# Mutations in a minibinder against a Streptomyces DUF6415 protein

A loop tryptophan, wedged against the first two helices of the starting binder, was the most distinctive residue of this site. It belonged to a DUF6415 family natural product biosynthesis protein from Streptomyces, and nearby lay a group of leucines and a second tryptophan. All structures and binding changes described here were predicted by computation, and none was observed experimentally.

Target sequence: MTAVGALPSYPAERWTPPDIDLGLLLEKLQQWQPFAGDAFLDDVTAILEDSPAEDVVEDLMERMRGYSMGLVDIALTHAPQNDTTTELIAQARAVRSEESPGDYRQAVGFLRRMASIFLALFEYLVATKCVREAA

Starting minibinder, 86 residues: MSKEELEKLLNSPSGPDYYEKKRKIKDYLEELAKNLFEQEYLEGKISKKEMEKDIKESKRILENPSPGSKEFVDLLKNLNKRLKAL

Folding the sequences together gives this model.
């Protein structure tokens, strides 16, 4: 019988582990509060109180999706895990995963729905003292 | 993605590309975990079944790569310990 293709007992040369400290990575992620509250509120105001120009809709859509990630991270990290928090997170995740409409008027309507959902989550996080102003 | 690129990403300020950054971190950690568990199997430290279970579990946890998730925090600490033990 011929043993062919047997793997070595310790093939360390096949994968060179990166020289990385995952504890430090975690610390950076915890310090990395990526939520830009002023920029978020400015964008929400532009969406809800005015119609965004057609040439900025795609960029606003991308920024709103990014804000959703930040808001959800804050909620998971700091908010009490009750039915209200769970529902707000679920709503934010659901609308973030929807495909954007191509038509301008439909895209603005979608942006306004996103803004309303994300603003509700933001206001909840402010009310529960999970969003902090600069020290 | 290289370690240097990851470090640049982690040190960059937050902004409109936050979602893309989080996805890149997720992808990096999935690849690292897979390679780590495969290496442990090849070195005889874990069984093939244990390797497959660990890969599946890490993929599940990394669908929510948030420092507010206890499972994610515990995964990173475990990976860090196992990585240093190689």

Mutations were made only in the binder. Each mutant was built on, and compared with, the current lead, the best design up to that point.

## Lys22Met

Lys22, in the binder's second helix, formed a salt bridge with target Asp73. Lys22Met was predicted to strengthen binding, and the mutant became the current lead. The methionine lay against target Trp32 and Met69, while binder Tyr19 gained contacts with target Arg65 and Arg96. Burying a flexible, nonpolar side chain probably outweighed the loss of both the salt bridge and binder Tyr18's hydrogen bond to Asp73.

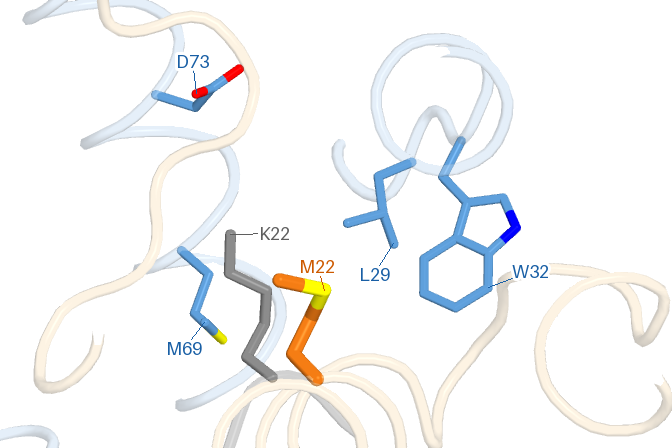
Lys22Met with target Leu29, Trp32, Met69 and Asp73; in the close-ups, the old side chain is gray, the new one orange and target residues blue. Here and below, any dashes link polar atoms that lie close in one sampled model; the description keeps to bonds found in a majority of the models.

## Lys48Met and Ser66Ala

Lys48, in the third helix, grazed target Ala6, and loop residue Ser66 hydrogen-bonded to target Asp73. With Lys48Met and Ser66Ala, predicted binding went down, and the pair was discarded. Met48 had no lasting partner, and Ala66 only brushed Asp73. Losing the serine hydroxyl was a plausible cause, although the two mutations were not separated.

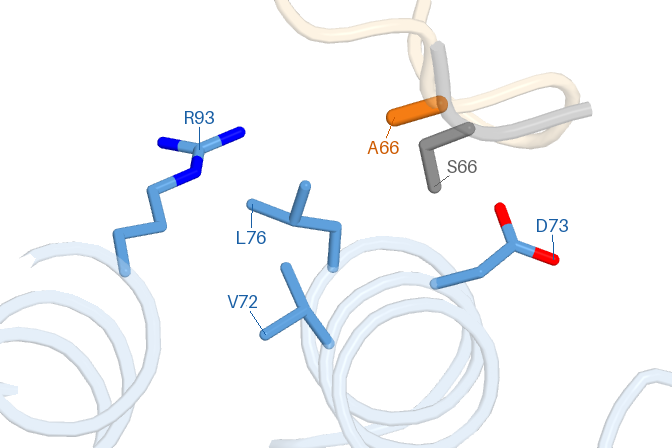
Ser66Ala with target Val72, Asp73, Leu76 and Arg93.

## Tyr28Asn and Asn64Glu

Tyr28, in the second helix, rested on target Ile20, while Asn64, in the third, hydrogen-bonded to target Arg93 and Arg96. Predicted binding was greatly weakened relative to the current lead, which was retained. Neither new residue held on to the target. Asparagine was probably too small and polar to cover Ile20, and glutamate formed no salt bridge despite the nearby arginines. Either mutation could have been responsible.

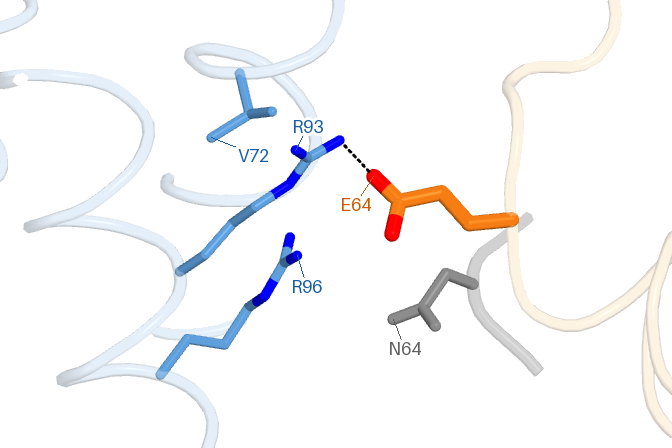
Asn64Glu with target Val72, Arg93 and Arg96.

## Pro67Leu

Pro67, in the loop before the fourth helix, lay against target Leu29 and made a backbone hydrogen bond to target Gln30. Under Pro67Leu, the modelled interface became much weaker, and proline was kept. Leucine scarcely reached Leu29, the binder moved on the target, and binder Asn64 lost its arginine contacts. The proline ring probably set the shape of the loop in a way that another nonpolar residue could not.

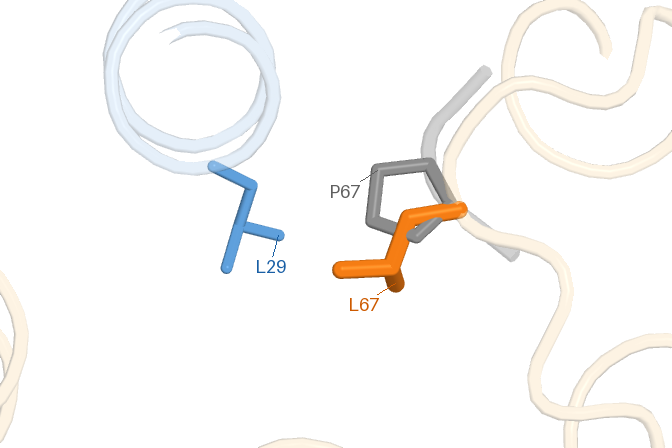
Pro67Leu with target Leu29, the old binder superimposed on the new pose.

## Lys48Ala and Leu86Phe

Lys48 had only its glancing contact with target Ala6, whereas the terminal Leu86 covered target Trp15 and Pro17. Together, Lys48Ala and Leu86Phe gave a worse predicted binder and were dropped. Ala48 stayed clear of the target. Phe86 kept the old partners and added target Arg14, but binder Leu83 moved off Trp15. The contacts did not readily explain the decline, and a role for Lys48, replaced in both this and an earlier weaker mutant, remained possible.

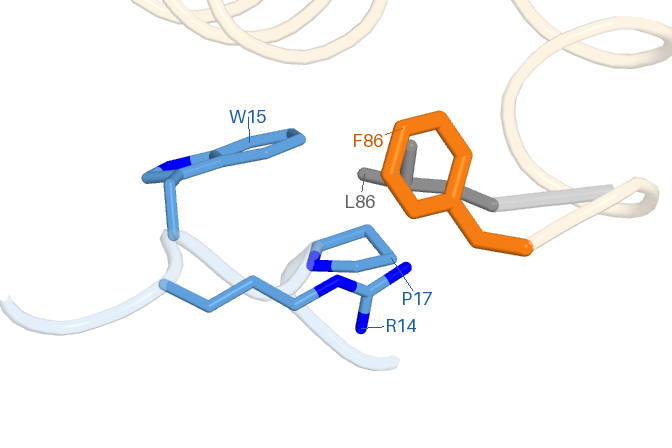
Leu86Phe with target Arg14, Trp15 and Pro17.

## Ser12Asp and Gln39Ser

Loop residue Ser12 skimmed target Trp32, and Gln39, in the second helix, hydrogen-bonded to the backbone of target Trp15. With both replaced, the binder was predicted to be a looser partner, so the current lead stood. Asp12 made no persistent contact, Ser39 hardly reached Trp15, and the binder settled differently. Serine may have been too short for the hydrogen bond, or aspartate unwelcome near an aromatic ring.

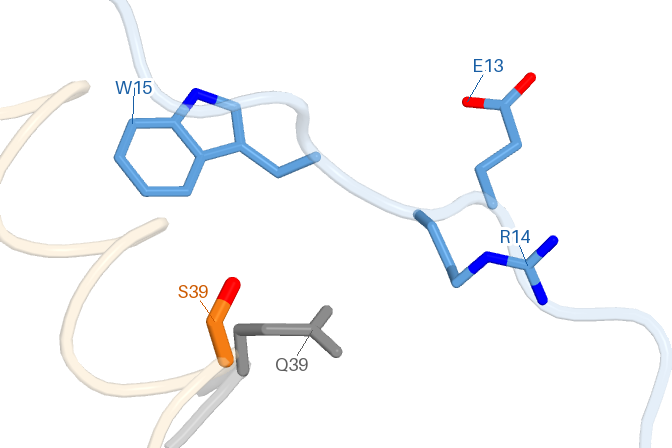
Gln39Ser with target Glu13, Arg14 and Trp15.

## Ile25Val and Gly68Asn

Ile25, in the second helix, touched target Leu29 and Trp32, and loop residue Gly68 bonded through its backbone to target Asp73. The pair was predicted to strengthen binding, and both mutations entered the current lead. Valine preserved the isoleucine's contacts. Asn68 kept the backbone bond, added a side-chain hydrogen bond to Asp73 and reached target Gln30 and Thr77. Its amide was the likelier source of the gain, though it was not tested alone.

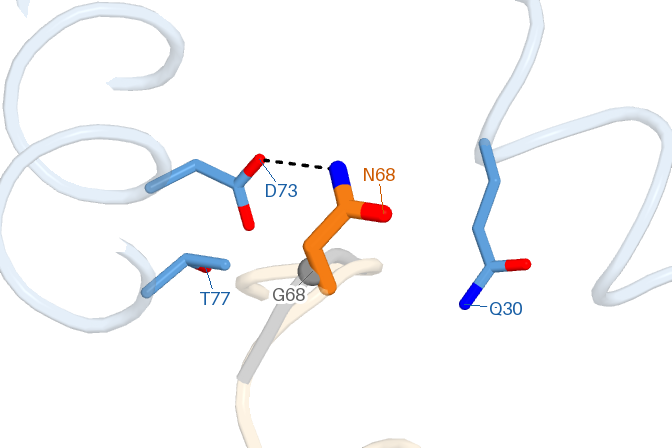
Gly68Asn with target Gln30, Asp73 and Thr77.

## Tyr28Phe and Asn68Ser

Tyr28 still lay against target Ile20, and Asn68 engaged target Gln30, Asp73 and Thr77. With Tyr28Phe and Asn68Ser, computed binding fell steeply, and neither was adopted. Phenylalanine maintained the Ile20 contact, but Ser68 lost hold of the target, including the backbone bond that even glycine had made. This suggested an altered loop rather than merely a shorter side chain, although the missing tyrosine hydroxyl may also have mattered.

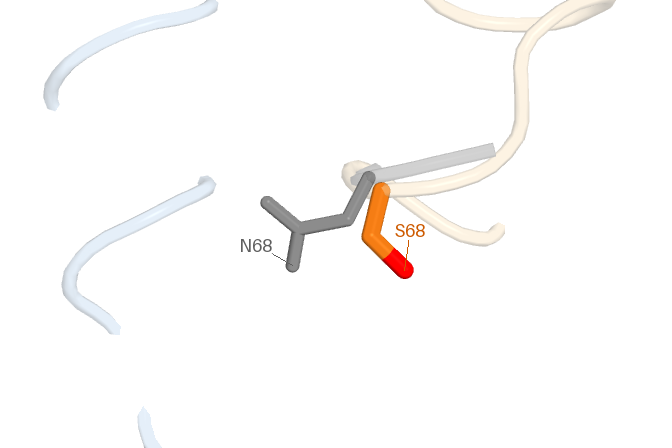
Asn68Ser, with the old binder superimposed on the new pose and no target residue close enough to be drawn.

## Asn35Ala

Asn35, in the second helix, leaned against target Trp15. After Asn35Ala, predicted binding was essentially unchanged relative to the current lead, and asparagine was retained. Alanine still touched the tryptophan, and binder Leu32 gained contacts with target Trp15 and Pro18. The amide apparently contributed little that a methyl group and small neighbouring adjustments could not replace.

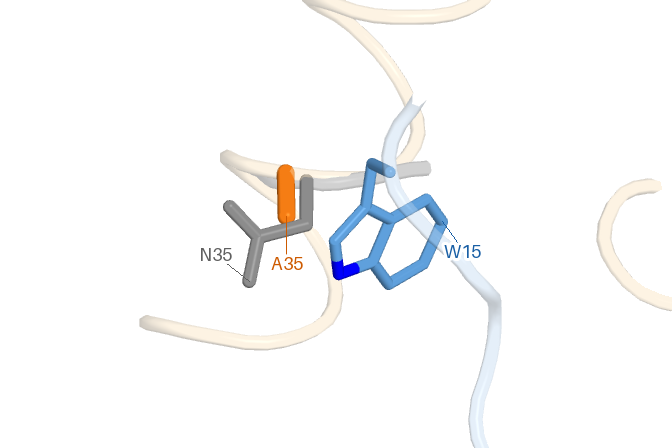
Asn35Ala with target Trp15.

## Asn11Trp and Leu32Trp

Asn11, in the first helix, hydrogen-bonded to target Lys28, and Leu32, in the second, touched target Leu22. Under these two mutations, the predicted interface became far weaker, and the mutant was rejected. Binder Trp11 met Lys28 without a hydrogen bond, while the tryptophan at binder position 32 spread across target Trp15, Pro17, Pro18, Ile20 and Leu22. Elsewhere, binder Leu6 lost target Leu25, and binder Val25 lost target Trp32. The added bulk may have displaced existing interactions.

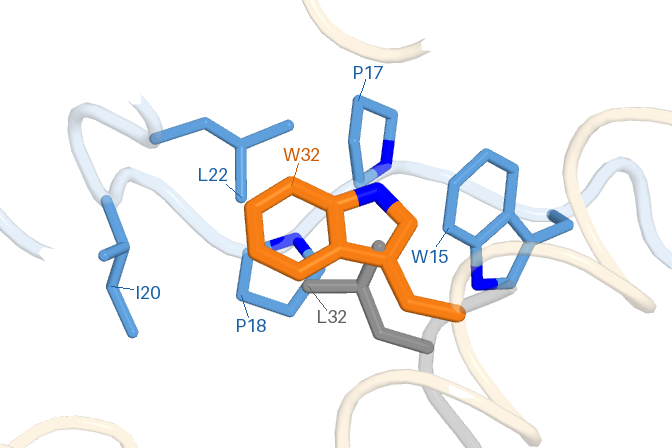
Leu32Trp with target Trp15, Pro17, Pro18, Ile20 and Leu22.

## Leu76Ile and Leu79Gln

In the fourth helix, Leu76 rested against target Leu26, and Leu79 lay at the fringe of target Leu22. Leu76Ile with Leu79Gln gave a better predicted binder, which became the current lead. Ile76 now contacted Leu22, Gln79 remained peripheral, and binder Ser66 lost its bond to target Asp73. Isoleucine may have fitted the leucine patch better, or glutamine suited an exposed edge, but the contacts offered no clear explanation.

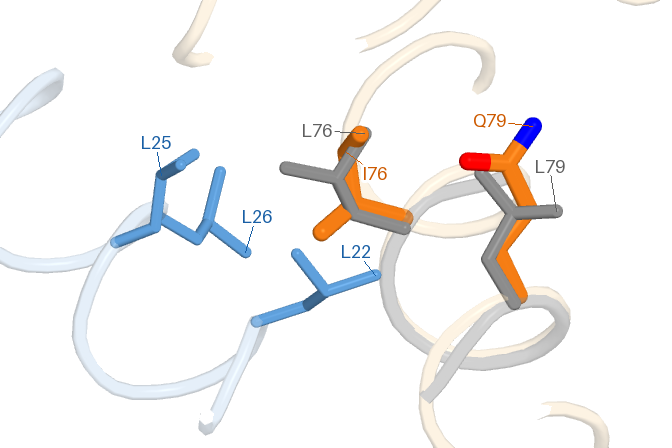
Leu76Ile and Leu79Gln with target Leu22, Leu25 and Leu26.

## Leu83Phe

Leu83, late in the fourth helix, loosely bordered target Trp15, Pro17, Pro18, Ile20 and Leu22. With Leu83Phe, the binder was predicted to be about as tight a partner as before, and leucine stayed. The ring made firmer contact with Trp15 and both prolines, but binder Asn80 lost its hydrogen bond to target Asp21. These changes may have cancelled out.

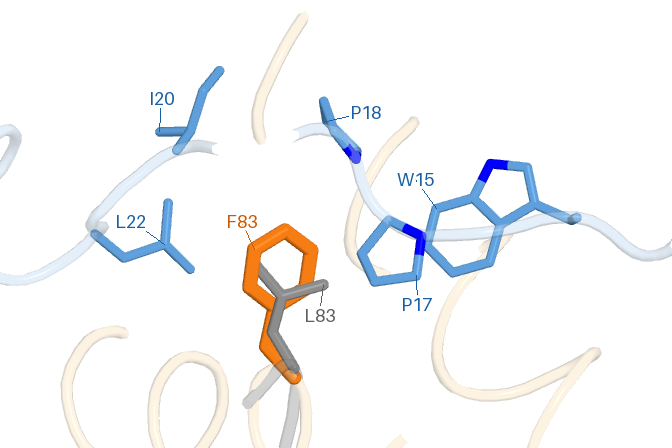
Leu83Phe with target Trp15, Pro17, Pro18, Ile20 and Leu22.

## Ser14Ile

Ser14, in the loop after the first helix, touched target Trp32 and Gln33 and hydrogen-bonded to the Gln33 backbone. Ser14Ile was predicted to weaken binding severely and was not carried forward. Isoleucine retained only the Trp32 contact, and binder Met22 and Asn68 also lost some contact with the target. A bulky, branched residue with no hydroxyl probably fitted this loop poorly.

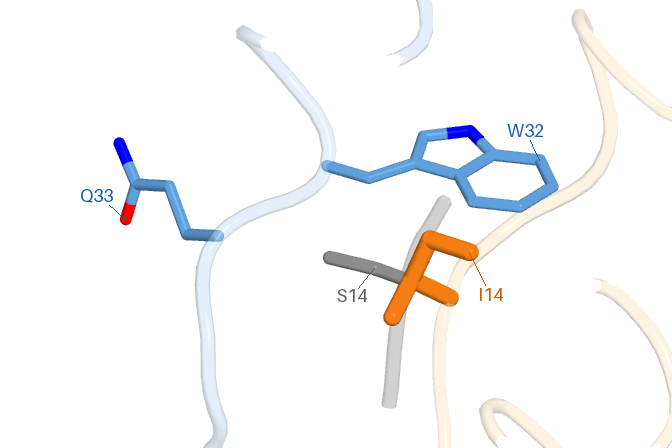
Ser14Ile with target Trp32 and Gln33.

## Asp17Pro and Pro65Met

Both positions lay in loops, where Asp17 had no regular target partner and Pro65 touched target Met69. With Asp17Pro and Pro65Met, predicted binding went up, and both joined the current lead. Pro17 met target Glu62, whereas Met65 only grazed target Arg96. New hydrogen bonds joined the binder's Tyr19 backbone to Glu62, its Asn64 backbone to Arg96 and its Ser66 to target Arg93, while Ser14 lost its bond to target Gln33. Removing a negative charge near Glu62 and stiffening the start of the second helix may have helped, though neither mutation was isolated.

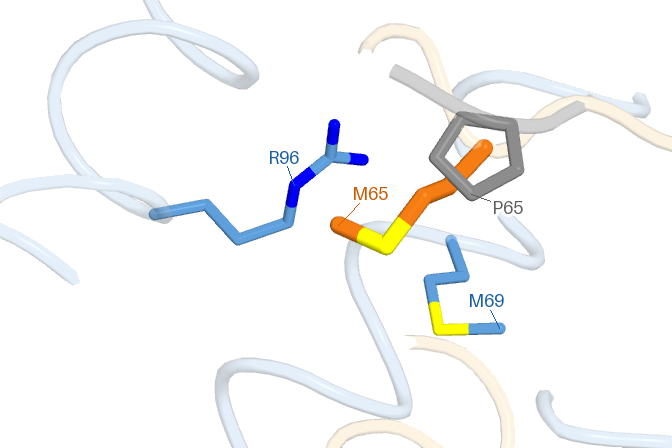
Pro65Met with target Met69 and Arg96.

## Asn11Trp and Phe72Tyr

Asn11 retained its hydrogen bond to target Lys28, and Phe72, in the fourth helix, covered target Leu26 and Leu29. Computed binding was sharply weakened relative to the current lead, and the pair was set aside. Trp11 again touched Lys28 without bonding, Tyr72 kept both leucines, and backbone bonds to target Glu62 disappeared. Asn11Trp had now appeared in two much weaker mutants, which cast suspicion on it, but placing a hydroxyl among leucines could also have been costly.

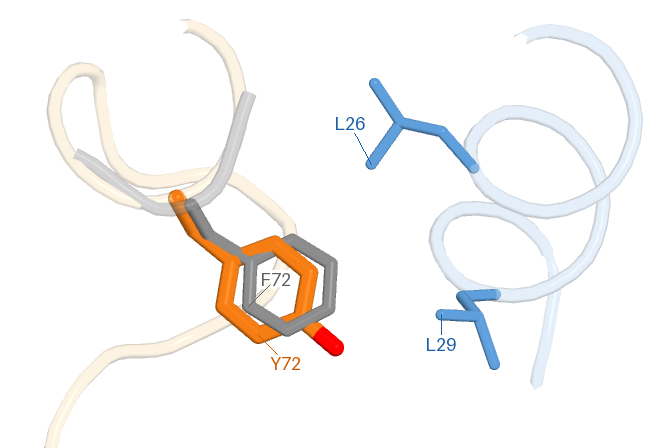
Phe72Tyr with target Leu26 and Leu29, the old binder superimposed on the new pose.

## Tyr19Ser

Tyr19, early in the second helix, lay against target Arg65, Met69 and Arg96, and its backbone bonded to target Glu62. Under Tyr19Ser, the modelled interface became much weaker, so tyrosine was retained. Serine kept none of these interactions, the binder changed position, and its Pro17 and Glu20 also parted from Glu62. The broad ring, suited to both methionine and arginine side chains, probably anchored this end of the helix.

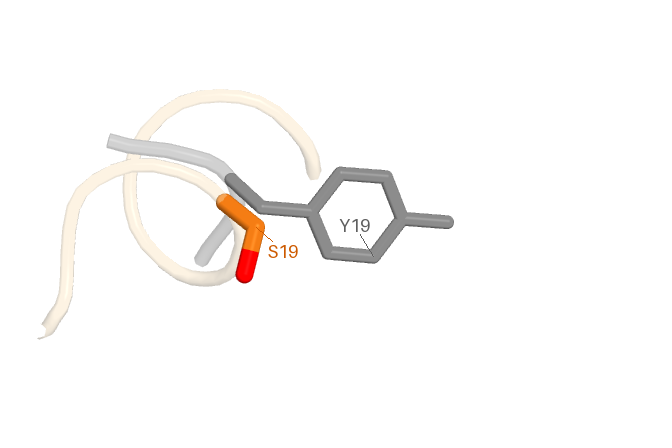
Tyr19Ser, with the old binder superimposed on the new pose and no target residue near enough to be shown.

## Tyr19Ala and Val73Lys

Tyr19 held the same partners, and Val73, in the fourth helix, touched target Leu26. Tyr19Ala with Val73Lys gave a far worse predicted binder, leaving the current lead in place. Lys73 still reached Leu26, but Ala19 had no stable contact, and binder Asn64 lost target Arg93 and Arg96. Given the serine result, removal of the ring could have accounted for the decline, leaving the lysine's effect unresolved.

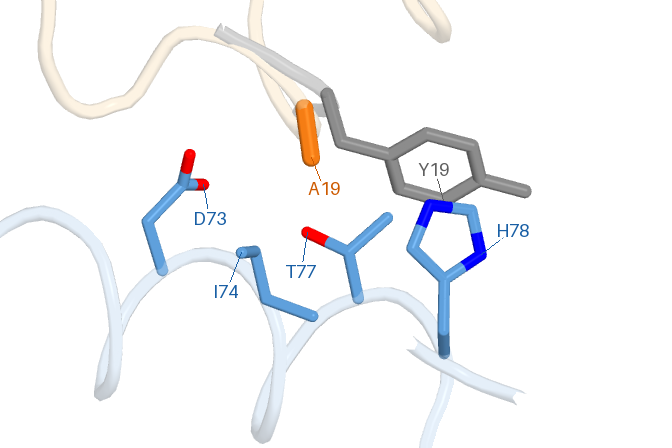
Tyr19Ala with target Asp73, Ile74, Thr77 and His78, the old binder superimposed on the new pose.

## The resulting design

The best design overall carried Asp17Pro, Lys22Met, Ile25Val, Pro65Met, Gly68Asn, Leu76Ile and Leu79Gln. It was predicted to bind far better than the starting design, and its interface was modelled with confidence.

Final sequence: MSKEELEKLLNSPSGPPYYEKMRKVKDYLEELAKNLFEQEYLEGKISKKEMEKDIKESKRILENMSPNSKEFVDLIKNQNKRLKAL

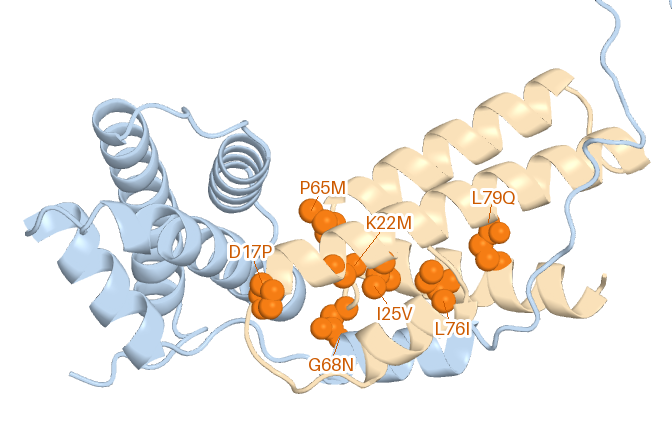
The final complex, with the target pale blue, the binder pale orange and side chains that differ from the start shown as orange spheres.

## What the predictions favored

The predictions favored nonpolar cover for target Leu22, Leu25, Leu26, Leu29 and Trp32, supplied chiefly by binder Leu6, Leu10, Tyr18, Met22, Val25, Phe72, Val73 and Ile76. Single mutations gave the firmest guidance: methionine rather than lysine at binder position 22, a large ring at 19 against target Arg65, Met69 and Arg96, proline at 67, and serine rather than isoleucine at 14.

Around this core, the favored designs offered neutral hydrogen-bonding groups. Binder Asn11 met target Lys28, Asn68 met target Asp73, Asn64 and Ser66 met target Arg96 and Arg93, and the backbone following binder Pro17 met target Glu62. These preferences, like that for Tyr28, rested on paired mutations and were less certain.

Near target Trp15, alanine at binder position 35 and phenylalanine at 83 were tolerated without predicted benefit. The predictions argued against shrinking Tyr19, replacing Pro67 with leucine or adding bulk at 14, and more tentatively against tryptophan at 11 or 32, since a wider contact surface did not by itself bring stronger predicted binding.